# A nanobody against Stage 0 sporulation protein F

The target is Stage 0 sporulation protein F from Bacilli.

Target sequence: MKRLLIVDDQQGIRLLLNEVLKKEGYITYLAANGSEALKYADEQEMDCVLLDMKIPGMDGIEILRRLKKKFPKLPVFMMTAYGELDVVQEALELGAIRYFTKPFDIFEVRDEVNKALQV

Starting nanobody: DVQLVESGGGLVQAGGSLRLSCAASGFTVDDYIMYWGRQAPGKGREWVSGIFPRSGDTAYASSVKGRFTISRDNAKNTLYLQMNNLKPEDTALYYCARDKRRYYIGEPYWGQGTQVTVSS

Modelled complex:
Amino acid sequence: MKRLLIVDDQQGIRLLLNEVLKKEGYITYLAANGSEALKYADEQEMDCVLLDMKIPGMDGIEILRRLKKKFPKLPVFMMTAYGELDVVQEALELGAIRYFTKPFDIFEVRDEVNKALQV
Amino acid sequence: DVQLVESGGGLVQAGGSLRLSCAASGFTVDDYIMYWGRQAPGKGREWVSGIFPRSGDTAYASSVKGRFTISRDNAKNTLYLQMNNLKPEDTALYYCARDKRRYYIGEPYWGQGTQVTVSS
Repeated sequence: MKRLLIVDDQQGIRLLLNEVLKKEGYITYLAANGSEALKYADEQEMDCVLLDMKIPGMDGIEILRRLKKKFPKLPVFMMTAYGELDVVQEALELGAIRYFTKPFDIFEVRDEVNKALQV
Repeated sequence: DVQLVESGGGLVQAGGSLRLSCAASGFTVDDYIMYWGRQAPGKGREWVSGIFPRSGDTAYASSVKGRFTISRDNAKNTLYLQMNNLKPEDTALYYCARDKRRYYIGEPYWGQGTQVTVSS
């Protein structure tokens, strides 16, 4: 079974993504901030991360940097708002696989996660 | 024109129940992920519940799970929130919302809201 970490401070996005991804058979971990995200990643071997670019406190780029430093092969998808495109280049240089622009099609995200994990 | 009009709020004692309605016009509720959110005084908007188009699968915030039930009536193009065992901390302005298109999330389009006040 594959483990997914979903990091977004917006509870609705976390819970709706969780609903869709649980139905695919993934074990999901939900973090509202960077501290929770890094804690889950330290405690469990994650197979994929969905990471919001803007999270109060520790922003998504810093979370990505820390995750990739410790887990260089961990697939990370970024979720970004329109107008954040200049920081998207930084995320890709740090090793994010790709990004989804909000608002996004939740089933497109599911399909891309399935594809990345070959499910 | 897209419109979302919430109703059914009011004053209720703790332990009581209310059913909120959201009359939608300009679109079909079964074509969108539909939401309820709420905003208590001095706080940000909190997501409460969502329902997926077609399947009718639902999701709930942990603070309301087991007490609140989201549903829709496609014939009336109306979204509902049944709120049971209400607590003073449920006091808030309640909003319904949709996102841009079927299965899209991230930028909800909110209604005007209906006030729910739960007295202790």

All structures here are computed rather than measured, so every effect on binding is a prediction.

## CDR3 and the edge of CDR2

Y103G, in the binder's CDR3 (numbered sequentially along each chain), scores below the starting design. Binder Tyr103 rests against target Phe107 and forms a backbone-to-backbone hydrogen bond with target Ile106. With glycine there, the nanobody cannot be placed reliably, so its new contacts are unknown. Glycine could still form the backbone bond in principle, which suggests that the cost lies in the missing ring or a more flexible loop.

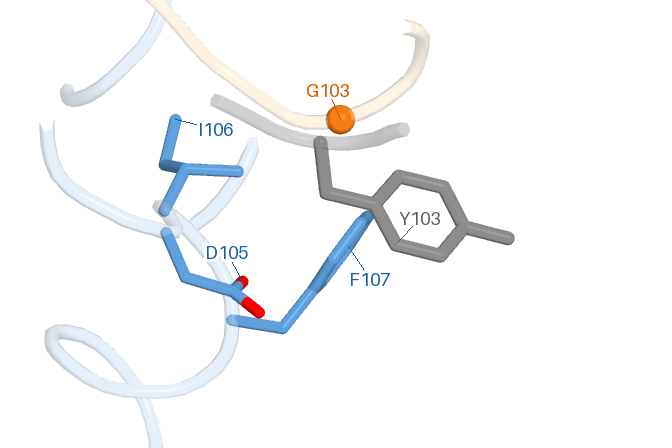
Y103G beside target Asp105, Ile106 and Phe107, with the old side chain in gray, the new one in orange and target residues in blue. Here and below, any dashes link polar atoms that lie close in one sampled model; a bond that most other predictions lack is treated as absent in the text.

D57S, in CDR2, scores about level with the starting design. The salt bridge from binder Asp57 to target Lys23 becomes a hydrogen bond from serine to the same lysine. A neutral polar partner appears to serve about as well as a charged one here. The change is not carried forward.

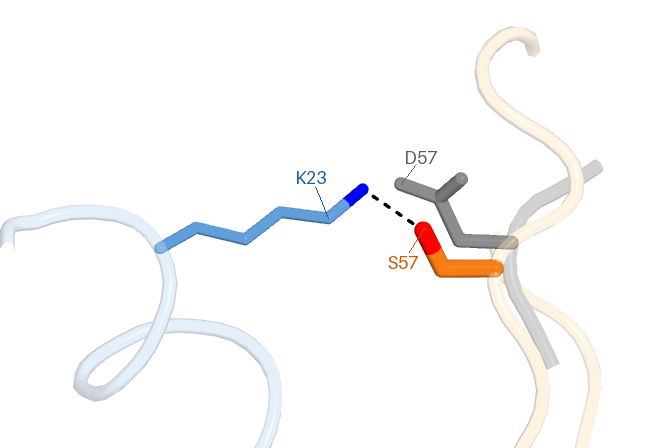
D57S next to target Lys23.

Back in CDR3, Y103F scores below the starting design. Phenylalanine keeps an aromatic ring that could meet target Phe107, and lacks only the tyrosine hydroxyl, yet the modeled complex becomes uncertain. The original contacts do not explain this, since the hydrogen bond to target Ile106 comes from the backbone. Taken with the glycine variant, it suggests that a ring alone is not enough.

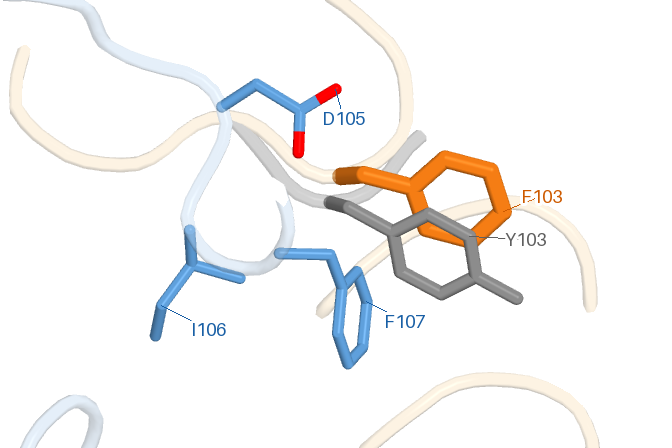
Y103F with target Asp105, Ile106 and Phe107.

The CDR3 change I105L also scores below the starting design. Binder Ile105 sits among target Ile13, Phe104 and Ile106, and its backbone hydrogen-bonds to that of target Phe104. Leucine has the same size and similar hydrophobicity, but gives no dependable binding geometry. Its branch lies one carbon farther from the backbone, so this patch may be sensitive to shape.

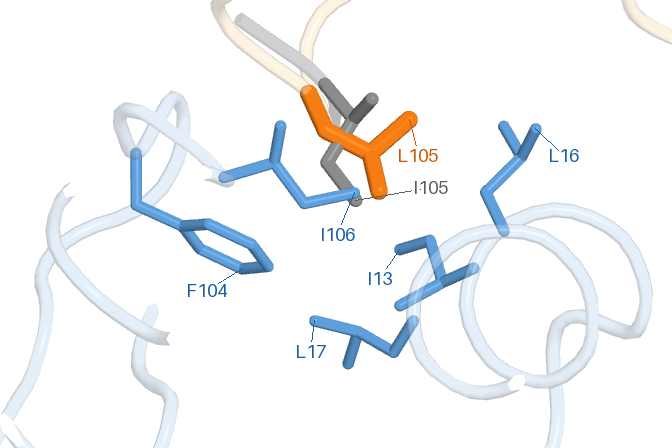
I105L among target Ile13, Leu16, Leu17, Phe104 and Ile106.

With I105Q, the variant scores below the starting design. Glutamine brings a polar amide to a position surrounded by hydrophobic target side chains, and no trustworthy set of contacts emerges. Burying an amide without hydrogen-bond partners is generally costly, which may add to the loss of isoleucine's shape.

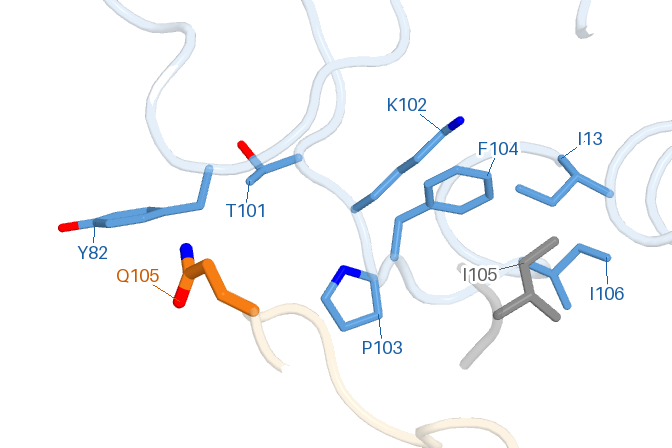
I105Q overlaid on the earlier design's pose, near target residues including Ile13, Phe104 and Ile106.

Methionine at the same position, I105M, scores below the starting design too. It is nonpolar and flexible enough that it might reach target Ile13, Phe104 and Ile106, but the prediction does not settle on an arrangement. As with leucine, hydrophobicity seems insufficient. Isoleucine's branch next to the backbone may both fill the patch and steady the main chain for its hydrogen bond.

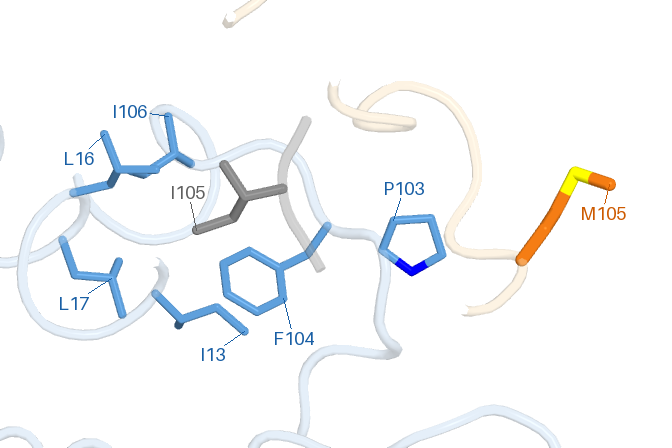
I105M placed on the earlier design's pose, with target Ile13, Leu16, Leu17, Pro103, Phe104 and Ile106.

## Around target Leu15 and the Pro103 loop

A59L, in CDR2, scores below the starting design. Binder Ala59 only grazes target Leu15 and Leu16, and a larger nonpolar side chain could in principle make more of that contact. Instead, the nanobody's placement becomes unclear. One reading is that there is too little room for leucine against this target helix.

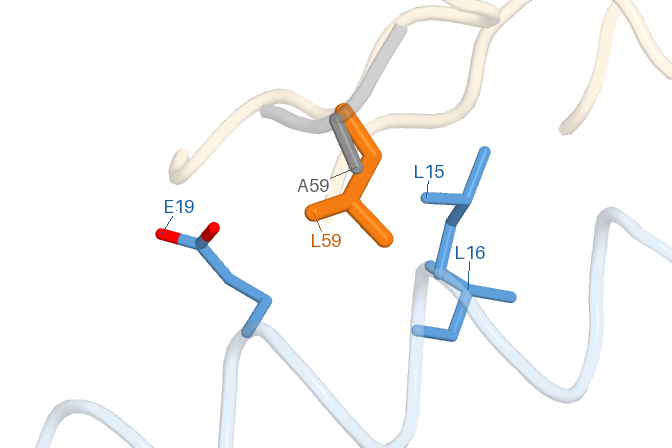
A59L superimposed on the earlier design's pose, beside target Leu15, Leu16 and Glu19.

The variant carrying E107V, in CDR3, scores below the starting design. Binder Glu107 lies against target Pro103, while valine's contacts cannot be assigned with confidence. No salt bridge to the target is at stake, so the cause is not evident. Valine may be too short to reach the proline, or may alter the shape of the binder's loop.

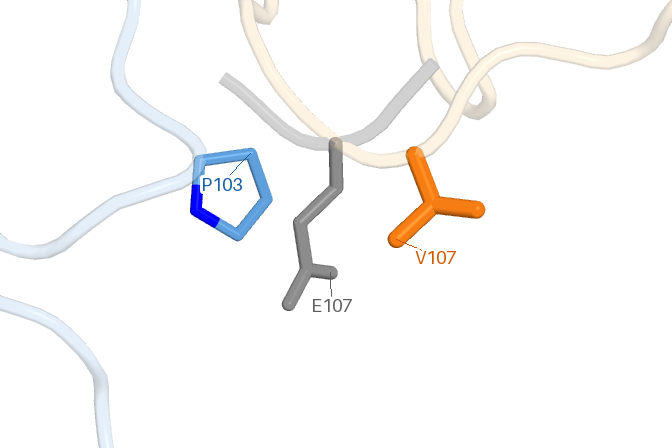
E107V alongside target Pro103.

I105D, again in CDR3, scores below the starting design. Aspartate puts a short, charged side chain where isoleucine meets target Ile13, Phe104 and Ile106, and the complex is left poorly defined. Stripping water from a carboxylate in such surroundings is probably unfavorable. Since the nonpolar replacements also fall short, charge is unlikely to be the whole explanation.

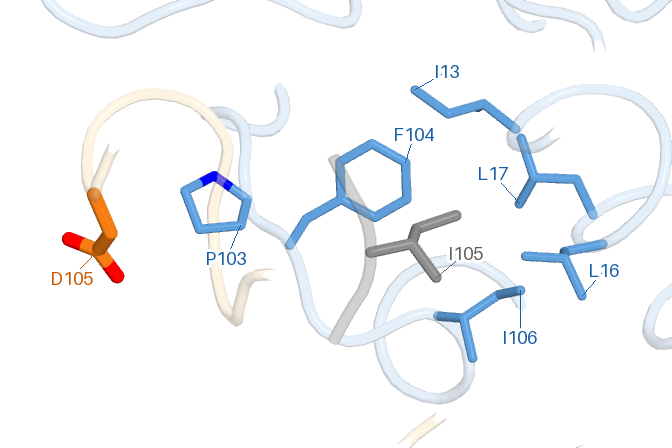
I105D laid over the earlier design's pose, amid target Ile13, Leu16, Leu17, Pro103, Phe104 and Ile106.

## The helix face around target Leu16

F52H, in CDR2, scores below the starting design. Binder Phe52 spans Leu16, Glu19 and Val20 on one target helix and reaches Ile106 on another. Histidine keeps a flat ring but is more polar, and the variant has no reliable docked position. The likely inference is that this mostly hydrophobic surface prefers a nonpolar partner.

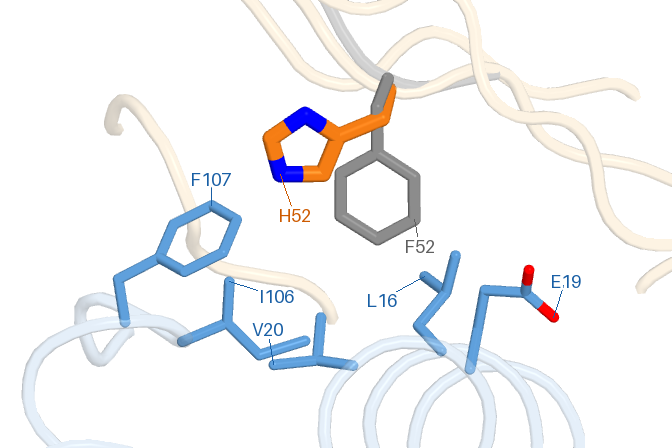
F52H overlaid on the earlier design's pose, with target Leu16, Glu19, Val20, Ile106 and Phe107.

In CDR1, Y35R scores below the starting design. Binder Tyr35 leans on target Leu16, and where arginine would sit is unresolved. A flexible, charged side chain is plausibly a poor substitute for a broad ring against a leucine.

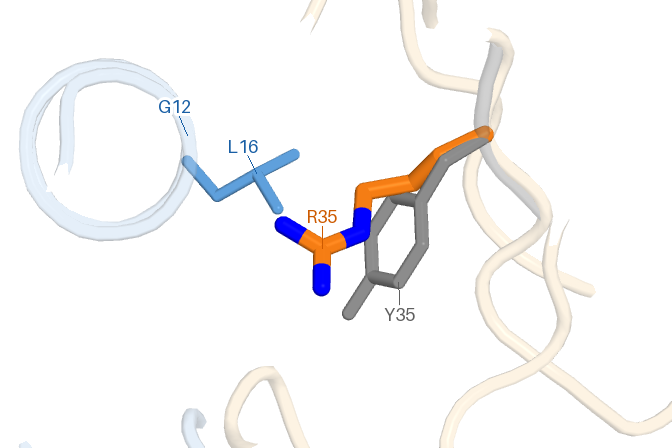
Y35R set on the earlier design's pose, near target Gly12 and Leu16.

Arginine in CDR2, F52R, likewise scores below the starting design. Target Glu19 is among the neighbors of binder Phe52 and could offer a salt bridge, but the model is too uncertain to support one. As with histidine, the trouble may be a polar group facing target Leu16, Val20 and Ile106.

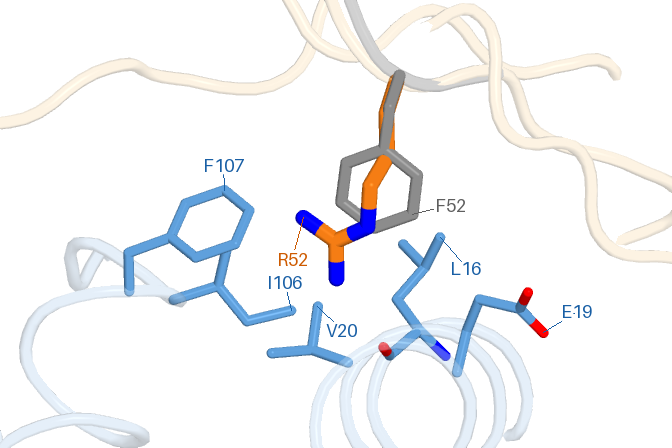
F52R superimposed on the earlier design's pose, with target Leu16, Glu19, Val20, Ile106 and Phe107.

## Binder tyrosines facing the loop and the helix

Y104G, in CDR3, scores below the starting design. Binder Tyr104 lies along the target loop formed by Pro103, Phe104 and Asp105. Glycine has no side chain to cover that stretch, and the binding mode becomes doubtful. Lost contact surface and added flexibility in CDR3 could both contribute, and this variant does not separate them.

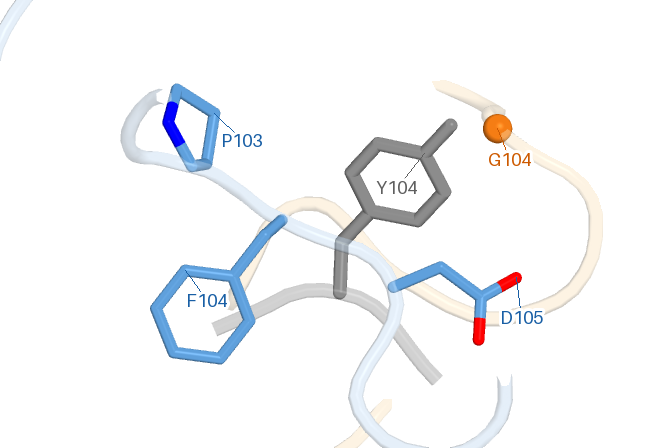
Y104G placed on the earlier design's pose, beside target Pro103, Phe104 and Asp105.

The CDR1 variant Y35I scores below the starting design. Isoleucine is chemically a reasonable partner for target Leu16, but no dependable contact replaces the one tyrosine makes. With both a charged and an aliphatic replacement falling short, the position seems to depend on tyrosine's reach or flat shape.

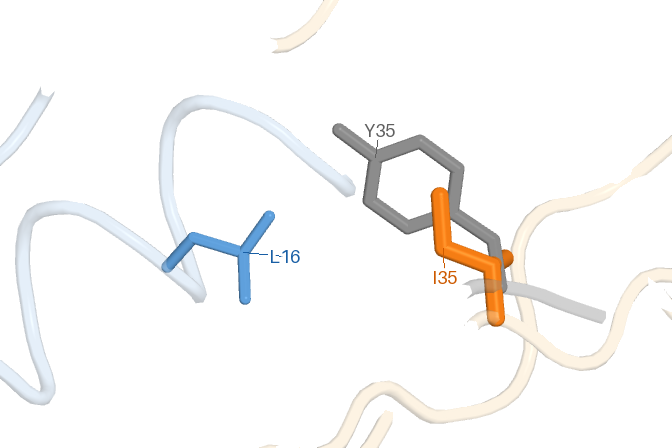
Y35I next to target Leu16.

## CDR2 near target Glu19

T58A, in CDR2, scores above the starting design and becomes the best design so far. Binder Thr58 only brushes target Glu19, and alanine does the same, so the contacts do not account for the gain. An indirect effect on how CDR2 sits is possible. Ala58 is carried forward.

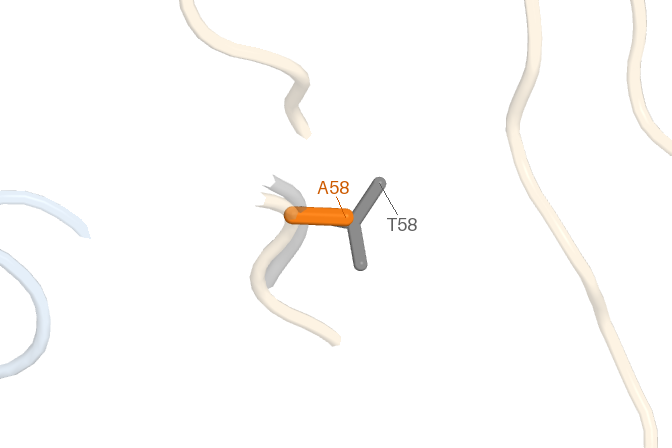
T58A in the binder, with no target residue close enough to be drawn.

F52L, added to the design carrying T58A, scores far above the best design so far and is kept. Before the change, binder Phe52 contacts target Leu16, Glu19, Val20, Ile106 and Phe107. Leucine retains only Leu16 and Val20, but other contacts shift around it. Binder Ile33 trades target Leu16 for Ile106, binder Pro53 meets target Phe107, and the binder's framework residue Trp47 gains target Gln11.

A smaller side chain that stays hydrophobic may let the surfaces settle together, with neighbors taking over contacts that the ring gives up. That reading also fits the histidine and arginine variants, which sacrifice nonpolar character. Leucine is tried only alongside Ala58, so whether its gain depends on that change is unknown.

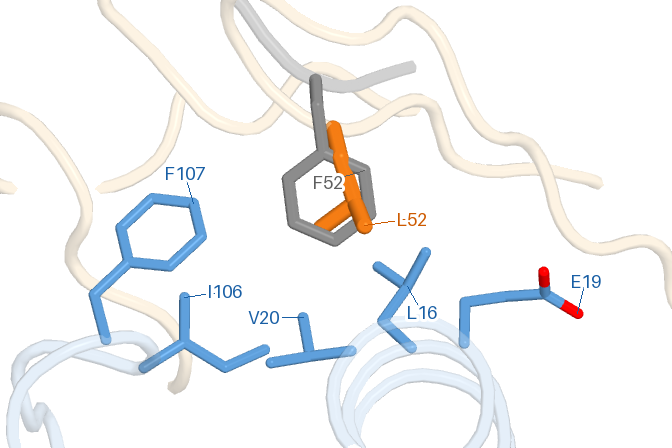
F52L with target Leu16, Glu19, Val20, Ile106 and Phe107.

## The whole interface

The best design overall is T58A/F52L. It scores far above the starting design, and its interface is predicted with moderate confidence.

Final nanobody: DVQLVESGGGLVQAGGSLRLSCAASGFTVDDYIMYWGRQAPGKGREWVSGILPRSGDAAYASSVKGRFTISRDNAKNTLYLQMNNLKPEDTALYYCARDKRRYYIGEPYWGQGTQVTVSS

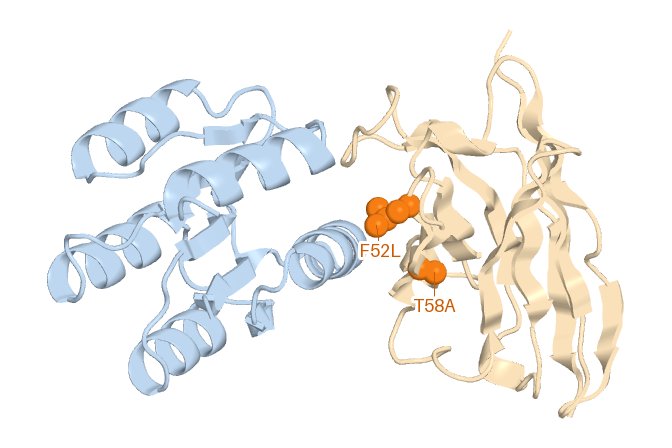
The final complex, with the target in pale blue, the binder in pale orange and the side chains changed by T58A/F52L as orange spheres.

The predictions favor a binder that covers two adjoining, largely hydrophobic parts of the target: the helix around Leu16 and the stretch from Pro103 to Phe107. CDR3 holds the latter through backbone hydrogen bonds from binder Tyr103 and Ile105, supported by binder Tyr104 and Glu107. Tyrosine is preferred at binder positions 103 and 104, isoleucine at 105, and glutamate over valine at 107. Binder Lys100 also meets target Pro103 but, like binder Ile33, Trp47 and Pro53, is never varied.

Against the helix, the favored binder has a compact nonpolar leucine at 52, tyrosine at 35 and small alanines at 58 and 59. Either aspartate or serine at 57 can partner target Lys23. The predictions argue against polar or charged side chains at binder positions 52 and 105, glycine in place of the contacting CDR3 tyrosines, and leucine's bulk at 59. Even conservative changes at binder Tyr103 and Ile105 are predicted to carry a cost.